Nanobody variants against a Streptomyces phosphopantetheine-binding protein

The nanobody covered a patch of loops and helices on a Streptomyces phosphopantetheine-binding protein, where acidic side chains lay among hydrophobic ones. All structures and binding outcomes were computed, not measured.

Target sequence: MNDFTLDDLRGVLNQAAGEDGSFTFGDADAGLTYAELGYDSLVLLEVAAVISATWGVQVPDEAVDVSATPRGTVELVRGKRVAVPA

Starting nanobody: QVQLQESGGGLVQAGSSLRLACAATGSLSGLISMGWYRQAPGKQRGMVAIITSRGSTTYADSVKGRFTISRDNAKNTVYLQMNSLKPEDTATYYCHAVIRRSPGPGSGSDVYWGQGTQVTVSS

This is the structural model for those sequences.
Amino acid sequence: MNDFTLDDLRGVLNQAAGEDGSFTFGDADAGLTYAELGYDSLVLLEVAAVISATWGVQVPDEAVDVSATPRGTVELVRGKRVAVPA
Amino acid sequence: QVQLQESGGGLVQAGSSLRLACAATGSLSGLISMGWYRQAPGKQRGMVAIITSRGSTTYADSVKGRFTISRDNAKNTVYLQMNSLKPEDTATYYCHAVIRRSPGPGSGSDVYWGQGTQVTVSS
């Protein structure tokens, strides 16, 4: 329950992008880049801050770059959670 | 369904310019992004430029300052202006589109590709 999931990331992205710009992506889309999914670097910066505050992890820059993928973000954040127990 | 048709490729000399066009037809409600990828023989297909429905642009480092992506929303067409072409830009260029599949939670998106247009840059 306390692990970081793709659903958690989807929720954070929707919150950061706002209602008028939100896109809902499915699990099959988790391999597309954030640029392909229509997110910009400003939204991703907010996403990193929210993940850090909510899950208590340090989010690597490469996890939330526009060339990264949602799957990659989940993998990197889950790795950081294991290294920094709550 | 959505169809993507590329045009504007060809054989040019290094230092020349080309402008690629990708015309999209079909149901485009839910368009998220369009862009260009390229693939040279023996290499992986790589991103060249993406433009989102909000107008944000992203470029591969190798083309920044030389290539410009733009979109004509009235014609549902994306353009790639390629300046200062180099032999290393030789590749098949593919148009790419990401379109939300349908409204609703977790609906996902579909990815569409064009058939490709050849760009060959001679030294």
């Amino acid at each position: 329950m306390n692990d970081f999931t793709l659903d958690d990331l989807r929720g954070v992205l929707n919150q950061a992008a706002g209602e008028d710009g939100s896109f809902t992506f499915g699990d099959a889309d988790a391999g597309l880049t954030y640029a392909e999914l229509g997110y910009d670097s400003l939204v991703l910066l907010e996403v990193a801050a929210v993940i850090s505050a909510t899950w208590g992890v340090q989010v690597p820059d490469e996890a939330v770059d526009v060339s990264a993928t949602p799957r990659g973000t989940v993998e990197l954040v889950r790795g950081k959670r294991v290294a920094v127990p709550a | 369904q959505v169809q993507l048709q590329e045009s504007g490729g060809g054989l040019v000399q290094a230092g020349s310019s080309l402008r690629l066009a990708c015309a999209a037809t079909g149901s485009l409600s839910g368009l998220i992004s369009m862009g260009w990828y390229r693939q040279a023989p023996g290499k992986q297909r790589g991103m060249v430029a993406i433009i989102t429905s909000r107008g944000s642009t992203t470029y591969a480092d190798s083309v920044k300052g030389r290539f410009t992506i733009s979109r004509d929303n009235a014609k549902n067409t994306v353009y790639l202006q390629m300046n200062s072409l180099k032999p290393e830009d030789t590749a098949t260029y593919y148009c790419h589109a990401v379109i939300r599949r349908s409204p609703g939670p977790g609906s996902g998106s579909d990815v569409y590709w064009g058939q490709g247009t050849q760009v060959t840059v001679s030294s």

Numbering ran sequentially along each chain, without an antibody scheme. Binder Ser33, Tyr37, Ile50 and His96 surrounded target Glu36, while CDR3 reached target Phe23, Asp29 and Leu32. Each variant mutated the reference, the best nanobody so far, and was discarded unless it improved on it.

1. Leu31 to His in CDR1 accompanied Ser107 to Thr in CDR3. Leu31 had no consistent contact, and Ser107 grazed target Thr24. Placed in the reference, the pair shifted predicted binding unfavorably. No reliable pose emerged, and the sparse original contacts did not explain the loss.

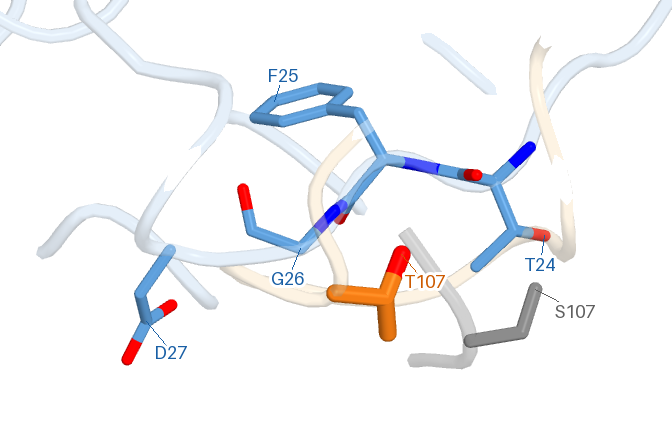
Ser107 to Thr, overlaid on the reference pose, with the old side chain gray, the new one orange, and target Thr24 through Asp27 blue. The close-ups each come from a single predicted structure, whose polar contacts are dashed; the text follows the consensus of the predictions, so the two can differ.

2. Thr52 to Asp in CDR2 and Arg100 to Phe in CDR3 replaced residues resting on target Gly38 and Phe23, respectively. The main finding was a greatly weakened predicted interaction. The binder could not be placed confidently. A carboxylate may have suited this acidic surface poorly, but neither mutation was isolated.

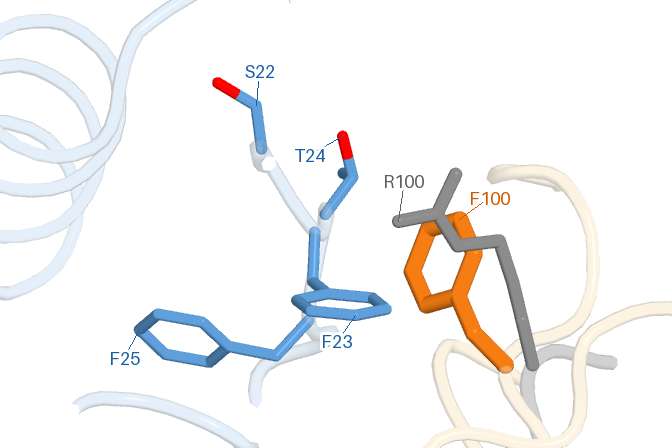
Arg100 to Phe, overlaid on the reference pose, beside target Ser22 through Phe25.

3. Arg54 to Tyr in CDR2 came with Val98 to Ser in CDR3. Arg54 had brushed target Gly21 and Gly38, and Val98 target Leu32 and Glu36. Once both were introduced, the modelled interaction weakened sharply. The pose was uncertain, and such light contacts offered no clear cause.

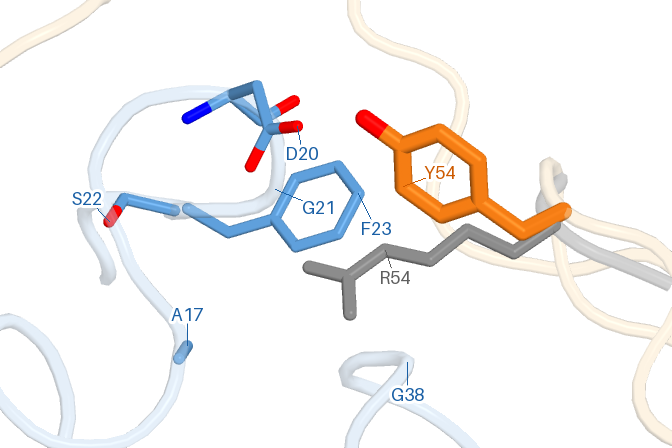
Arg54 to Tyr, overlaid on the reference pose, near target Gly21 and Gly38.

4. Ser56 to Leu and Thr58 to Val altered CDR2. Ser56 had skimmed target Asp40, while Thr58 lay against target Ala35 and Val66. For predicted binding, the pair was highly detrimental. No dependable pose resulted. Stripping both hydroxyls may have disturbed the loop.

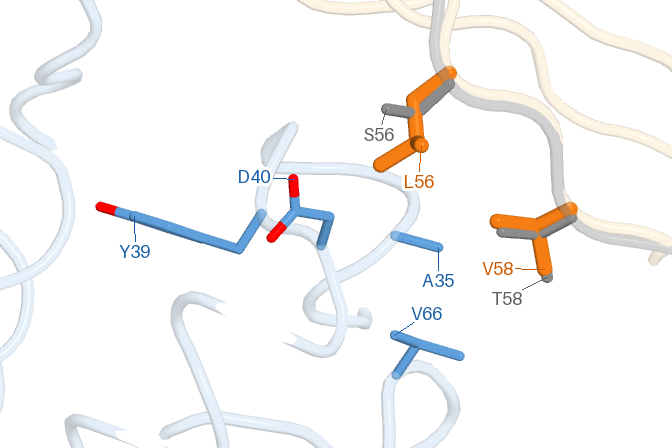
Ser56 to Leu and Thr58 to Val, overlaid on the reference pose, near target Ala35, Asp40 and Val66.

5. Ser109 to Tyr changed a CDR3 residue that hydrogen-bonded to target Asp29 through both backbone and side chain. Binding was computed for this variant, and the mutation hurt it. Its contacts were unresolved, but the ring was plausibly too bulky.

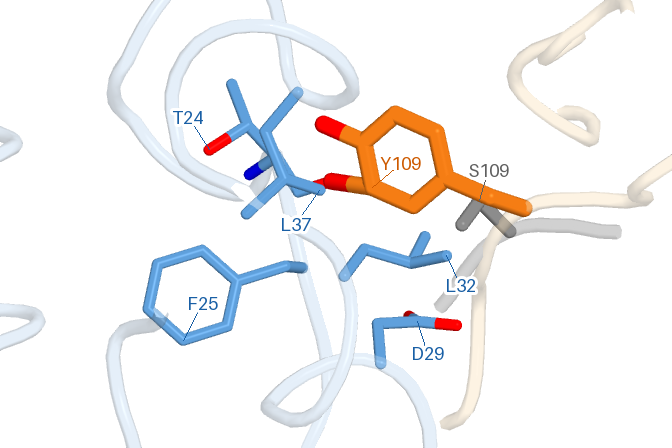
Ser109 to Tyr, with target Phe25, Asp29, Leu32 and Leu37.

6. Arg100 to Trp replaced a side chain lying against target Phe23. In the reference, it moved predicted binding in the wrong direction, with no trustworthy pose. Although aromatic rings can stack, arginine's flexibility or charge apparently served better here, consistent with variant 2.

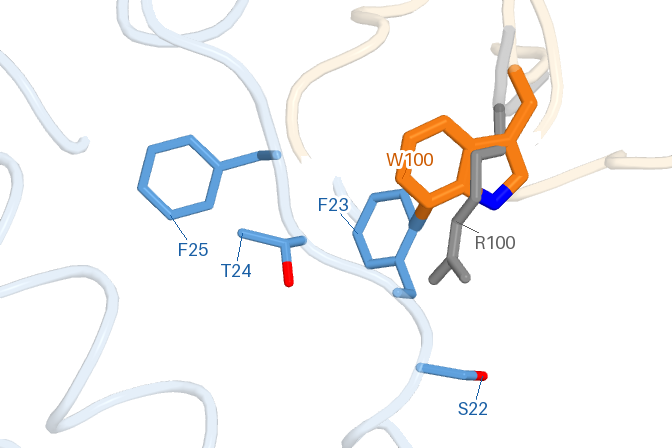
Arg100 to Trp, with target Ser22 through Phe25.

7. Ser107 to Glu and Ser109 to His replaced serines that grazed target Thr24 and hydrogen-bonded to target Asp29, respectively. The point to note was a weaker predicted interaction. The pose was unsettled. Another ring at position 109, or added negative charge near an acidic surface, could have been responsible.

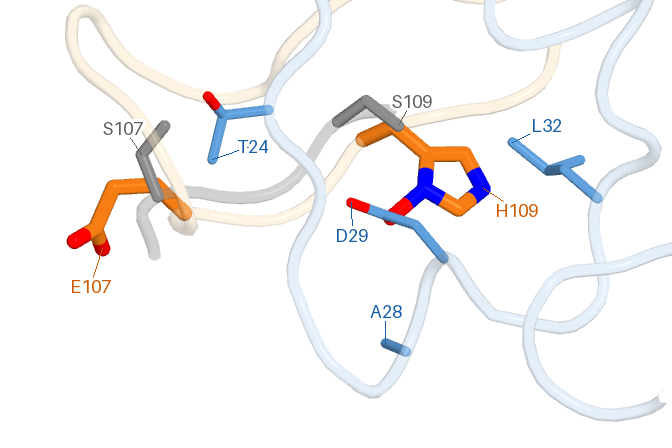
Ser107 to Glu and Ser109 to His, with target Thr24, Asp29 and Leu32.

8. Ser33 to Thr in CDR1 accompanied Arg54 to Asn. Ser33 had touched target Glu36 and hydrogen-bonded to its backbone, while Arg54 brushed target Gly21 and Gly38. With both introduced, the modelled interaction persisted essentially unaltered. Thr33 kept serine's contacts, presumably through the shared hydroxyl. Asn54 had no lasting partner, and binder Val98 settled against target Glu36.

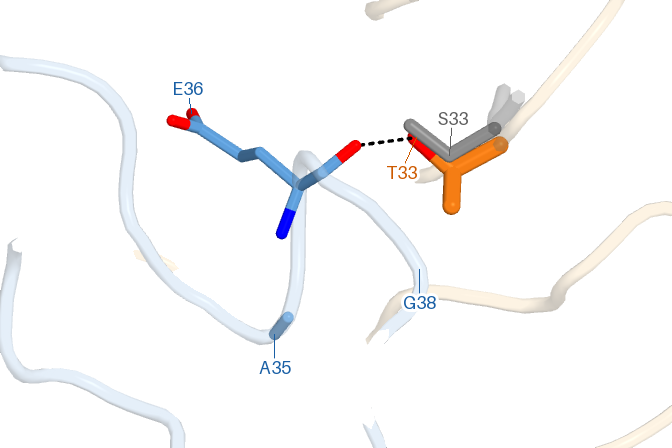
Ser33 to Thr, with target Ala35, Glu36 and Gly38.

9. Thr52 to Ile and Ser109 to Val changed residues that rested on target Gly38 and hydrogen-bonded to target Asp29, respectively. As far as predicted binding went, the pair was beneficial, and this variant became the reference. Ile52 still met target Gly38, while Val109 kept the backbone bond to target Asp29 and traded the side-chain bond for packing. Binder Val98 gained contact with target Glu36, and binder Thr58 left target Ala35. Branched nonpolar side chains probably fitted better, though neither earned credit alone.

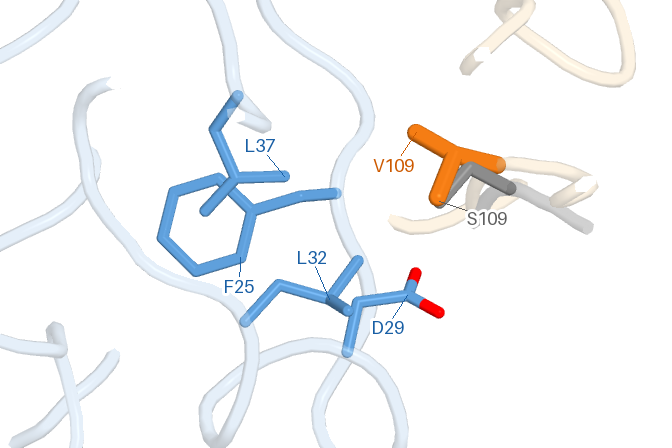
Ser109 to Val, with target Phe25, Asp29, Leu32 and Leu37.

10. Thr58 to Val came with the reversion Val109 to Ser. The old residues had contacted target Val66 and Asp29, respectively. On evaluation, the pair hurt predicted binding. Val58 touched target Ala35 and Val66, and Ser109 regained its side-chain hydrogen bond. Packing at 109 may have outweighed that bond, although Val58, also present in variant 4, remained a suspect.

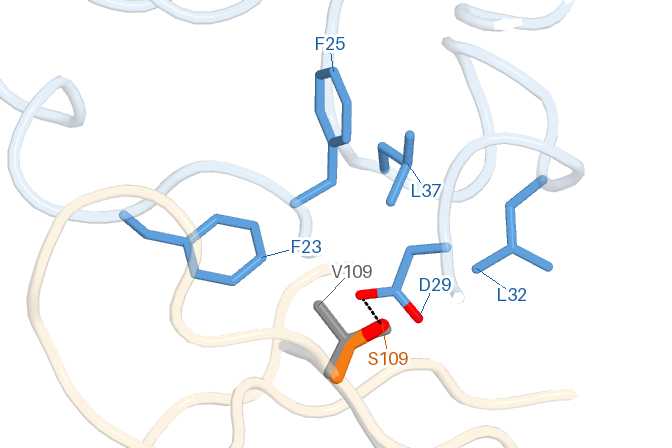
Val109 to Ser, with target Phe23, Asp29 and Leu37.

11. Gly108 to Leu and Val109 to His altered CDR3. Gly108 had skimmed target Thr24, Phe25, Gly26 and Asp29, while Val109 held that aspartate by packing and a backbone bond. Placed in the reference, they shifted predicted binding very unfavorably. No convincing pose remained, perhaps because larger side chains crowded this close approach.

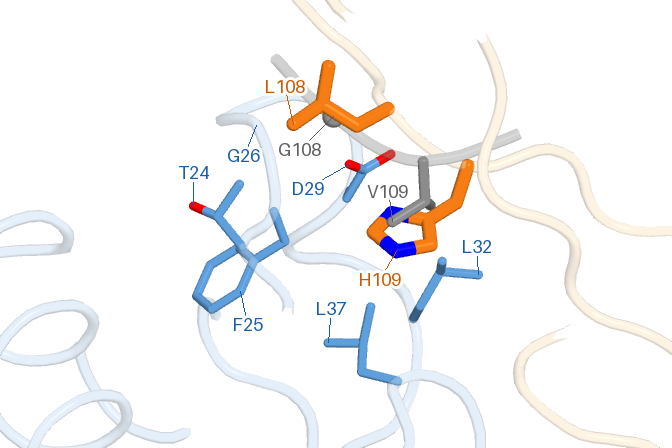
Gly108 to Leu and Val109 to His, with target Thr24, Phe25, Gly26 and Asp29.

12. Ile32 to Arg replaced a CDR1 residue resting on target Leu37. The thing to know was that it greatly strengthened the predicted interaction, giving a new reference. Arg32 lay against target Phe23 and hydrogen-bonded to the backbone of target Leu37. Binder Ile52 also reached target Asp40, and binder Arg100 bonded to the backbone of target Ser22. Arginine likely suited the site by combining a long nonpolar stem with a hydrogen-bonding tip.

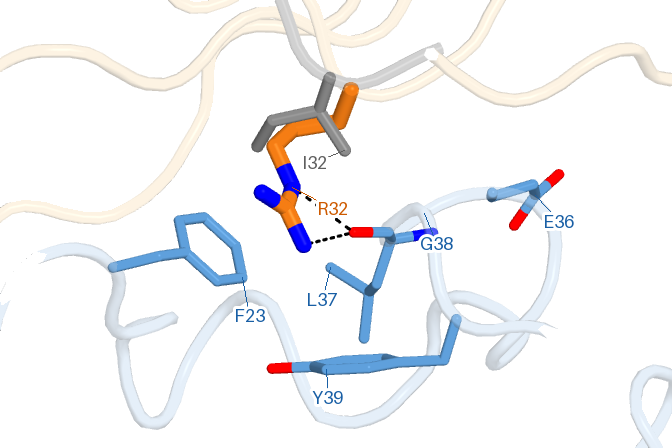
Ile32 to Arg, with target Phe23, Leu37 and Gly38.

13. Ser33 to Thr accompanied Gly106 to Arg in CDR3. Ser33 had bonded to target Glu36, and Gly106 grazed target Thr24. Once they were introduced, the computed interaction weakened greatly. Thr33 preserved its contacts. Arg106 formed salt bridges with target Asp7 and Asp27 and a backbone bond to target Thr24, but approached target Arg10. Since variant 8 tolerated Thr33, charge repulsion or lost glycine flexibility seemed the likelier cause.

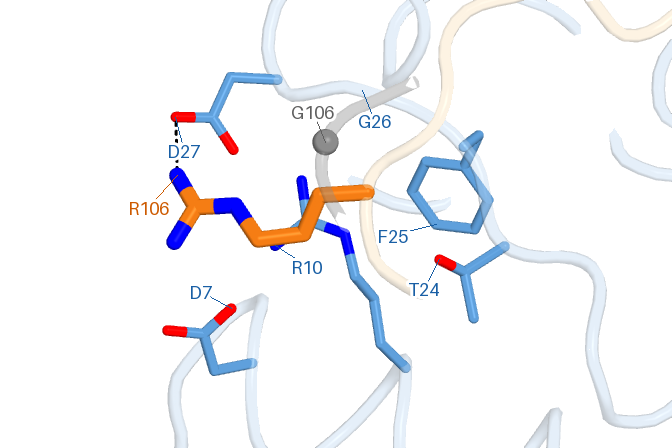
Gly106 to Arg, with target Asp7, Arg10, Thr24 and Asp27.

14. Ser33 to Ala changed the residue hydrogen-bonded to the backbone of target Glu36. For expected binding, it was strongly detrimental. Ala33 still touched that glutamate but lost the bond, and binder Arg100 lost its bond to target Ser22. Binder Arg32 gained a salt bridge with target Glu19, and binder Gly106 a backbone bond to target Thr24, but the hydroxyl apparently mattered more.

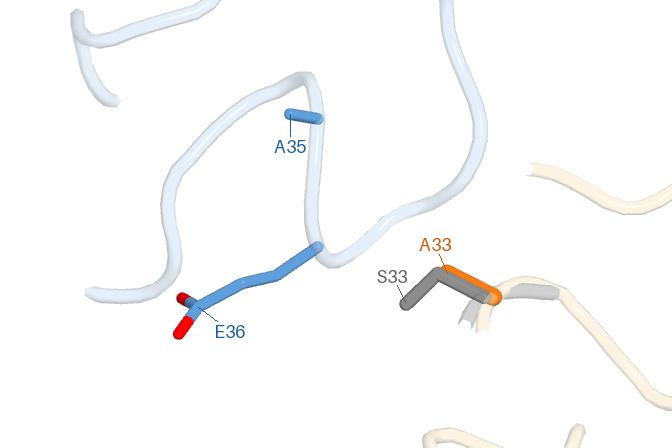
Ser33 to Ala, with target Ala35 and Glu36.

15. Ile50 to Ala and Ser56 to Gln altered CDR2, where Ile50 touched target Ala35 and Ser56 hydrogen-bonded to target Asp40. Binding was modelled for the pair, and it suffered. Ala50 lost steady contact, while binder Ile52 reached target Ala35. Gln56 lay against target Asp40 but bonded to target Ser41 instead. The new bonds probably failed to repay what was lost.

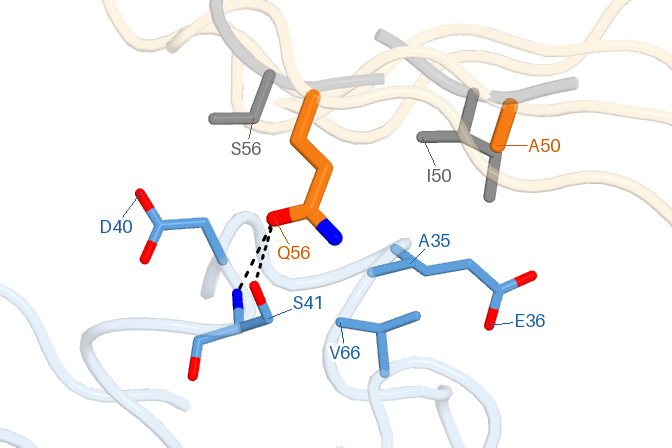
Ile50 to Ala and Ser56 to Gln, with target Ala35, Asp40 and Ser41.

16. Arg32 to Lys and Ser33 to Glu replaced residues bonded to the target backbone at Leu37 and Glu36, respectively. In the reference, they shifted predicted binding sharply for the worse. No pose was reliable. Both bonds may have been lost, and binder Glu33 may have repelled target Glu36.

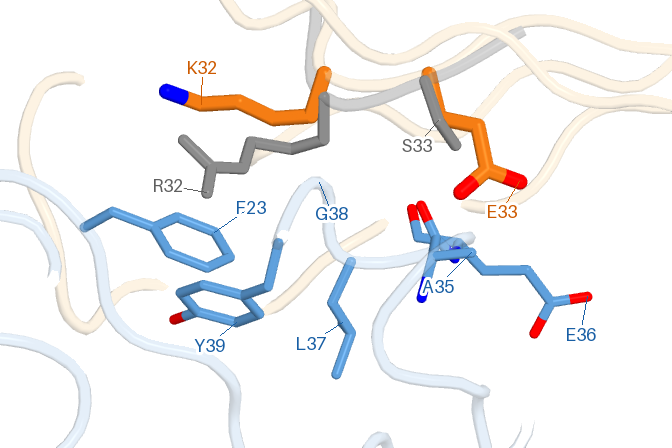
Arg32 to Lys and Ser33 to Glu, overlaid on the reference pose, near target Phe23, Glu36 and Leu37.

17. Ile52 to Leu accompanied Ser107 to Arg. Ile52 had covered target Gly38 and Asp40, and Ser107 grazed target Thr24. The finding was that they left the predicted interaction about the same. Leu52 additionally touched target Ala35 and Tyr39, Arg107 rested on target Thr24, and binder Arg32 paired with target Glu19. Binder Ser56 lost its bond to target Asp40 and binder Thr58 left target Val66, so gains and losses plausibly cancelled.

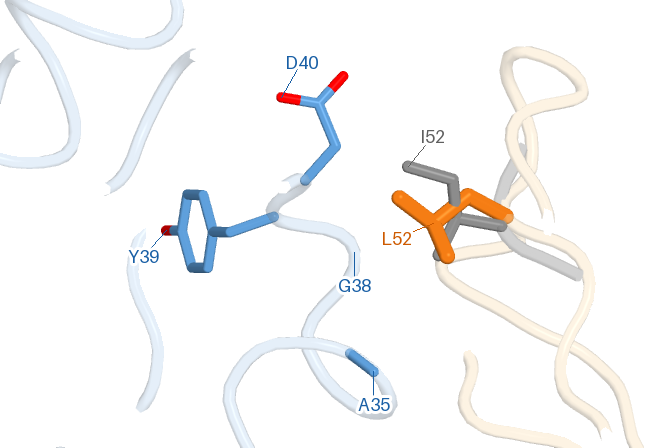
Ile52 to Leu, with target Ala35, Gly38, Tyr39 and Asp40.

18. Arg54 to Met replaced a residue that by then formed a salt bridge with target Asp40. After its introduction, the modelled interaction persisted nearly unchanged. Met54 only brushed that aspartate, suggesting that the bridge had contributed little.

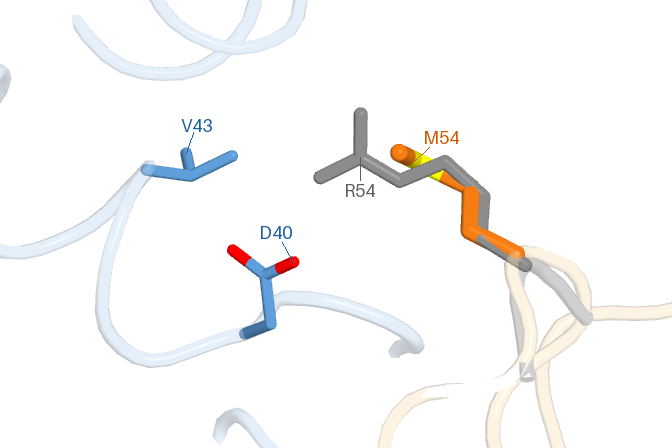
Arg54 to Met, with target Asp40 and Val43.

The best design was variant 12, carrying Ile32 to Arg, Thr52 to Ile and Ser109 to Val. Its interface was confidently modelled, and its predicted binding was far better than that of the start.

Final sequence: QVQLQESGGGLVQAGSSLRLACAATGSLSGLRSMGWYRQAPGKQRGMVAIIISRGSTTYADSVKGRFTISRDNAKNTVYLQMNSLKPEDTATYYCHAVIRRSPGPGSGVDVYWGQGTQVTVSS

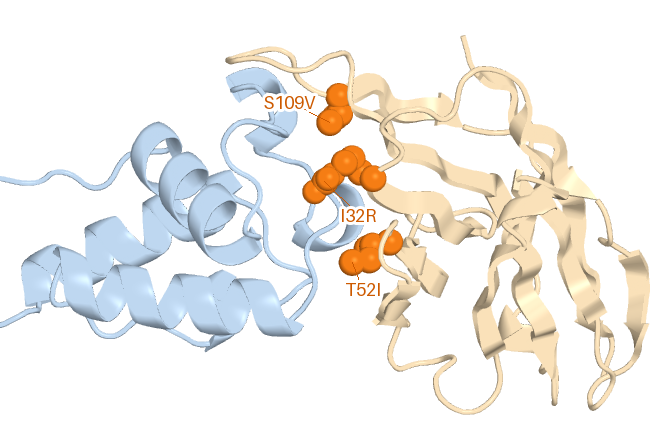
The final complex, with the target pale blue, the binder pale orange, and the side chains changed from the start as orange spheres.

The predictions favored a binder that gripped the target backbone from CDR1, with arginine at 32 reaching target Phe23 and Leu37, and a small hydroxyl side chain at 33 bonding to target Glu36. Single mutations supported both choices. Binder Tyr37, His96 and Val98 completed the setting around that glutamate, though none was tested alone. Paired mutations pointed to aliphatic residues at binder positions 50 and 52, over target Ala35 and Gly38, and a compact valine at 109, among target Phe23, Asp29 and Leu37. Binder Arg100, Ser56 and Thr58 seemed worth keeping, whereas position 54 needed no charge.

The predictions disfavored rings at binder positions 100 and 109 and loss of the hydroxyl at 33. Less certainly, they argued against acidic residues at 33, 52 or 107 and bulky replacements for binder Gly106 or Gly108. Extra salt bridges alone did not ensure better predicted binding.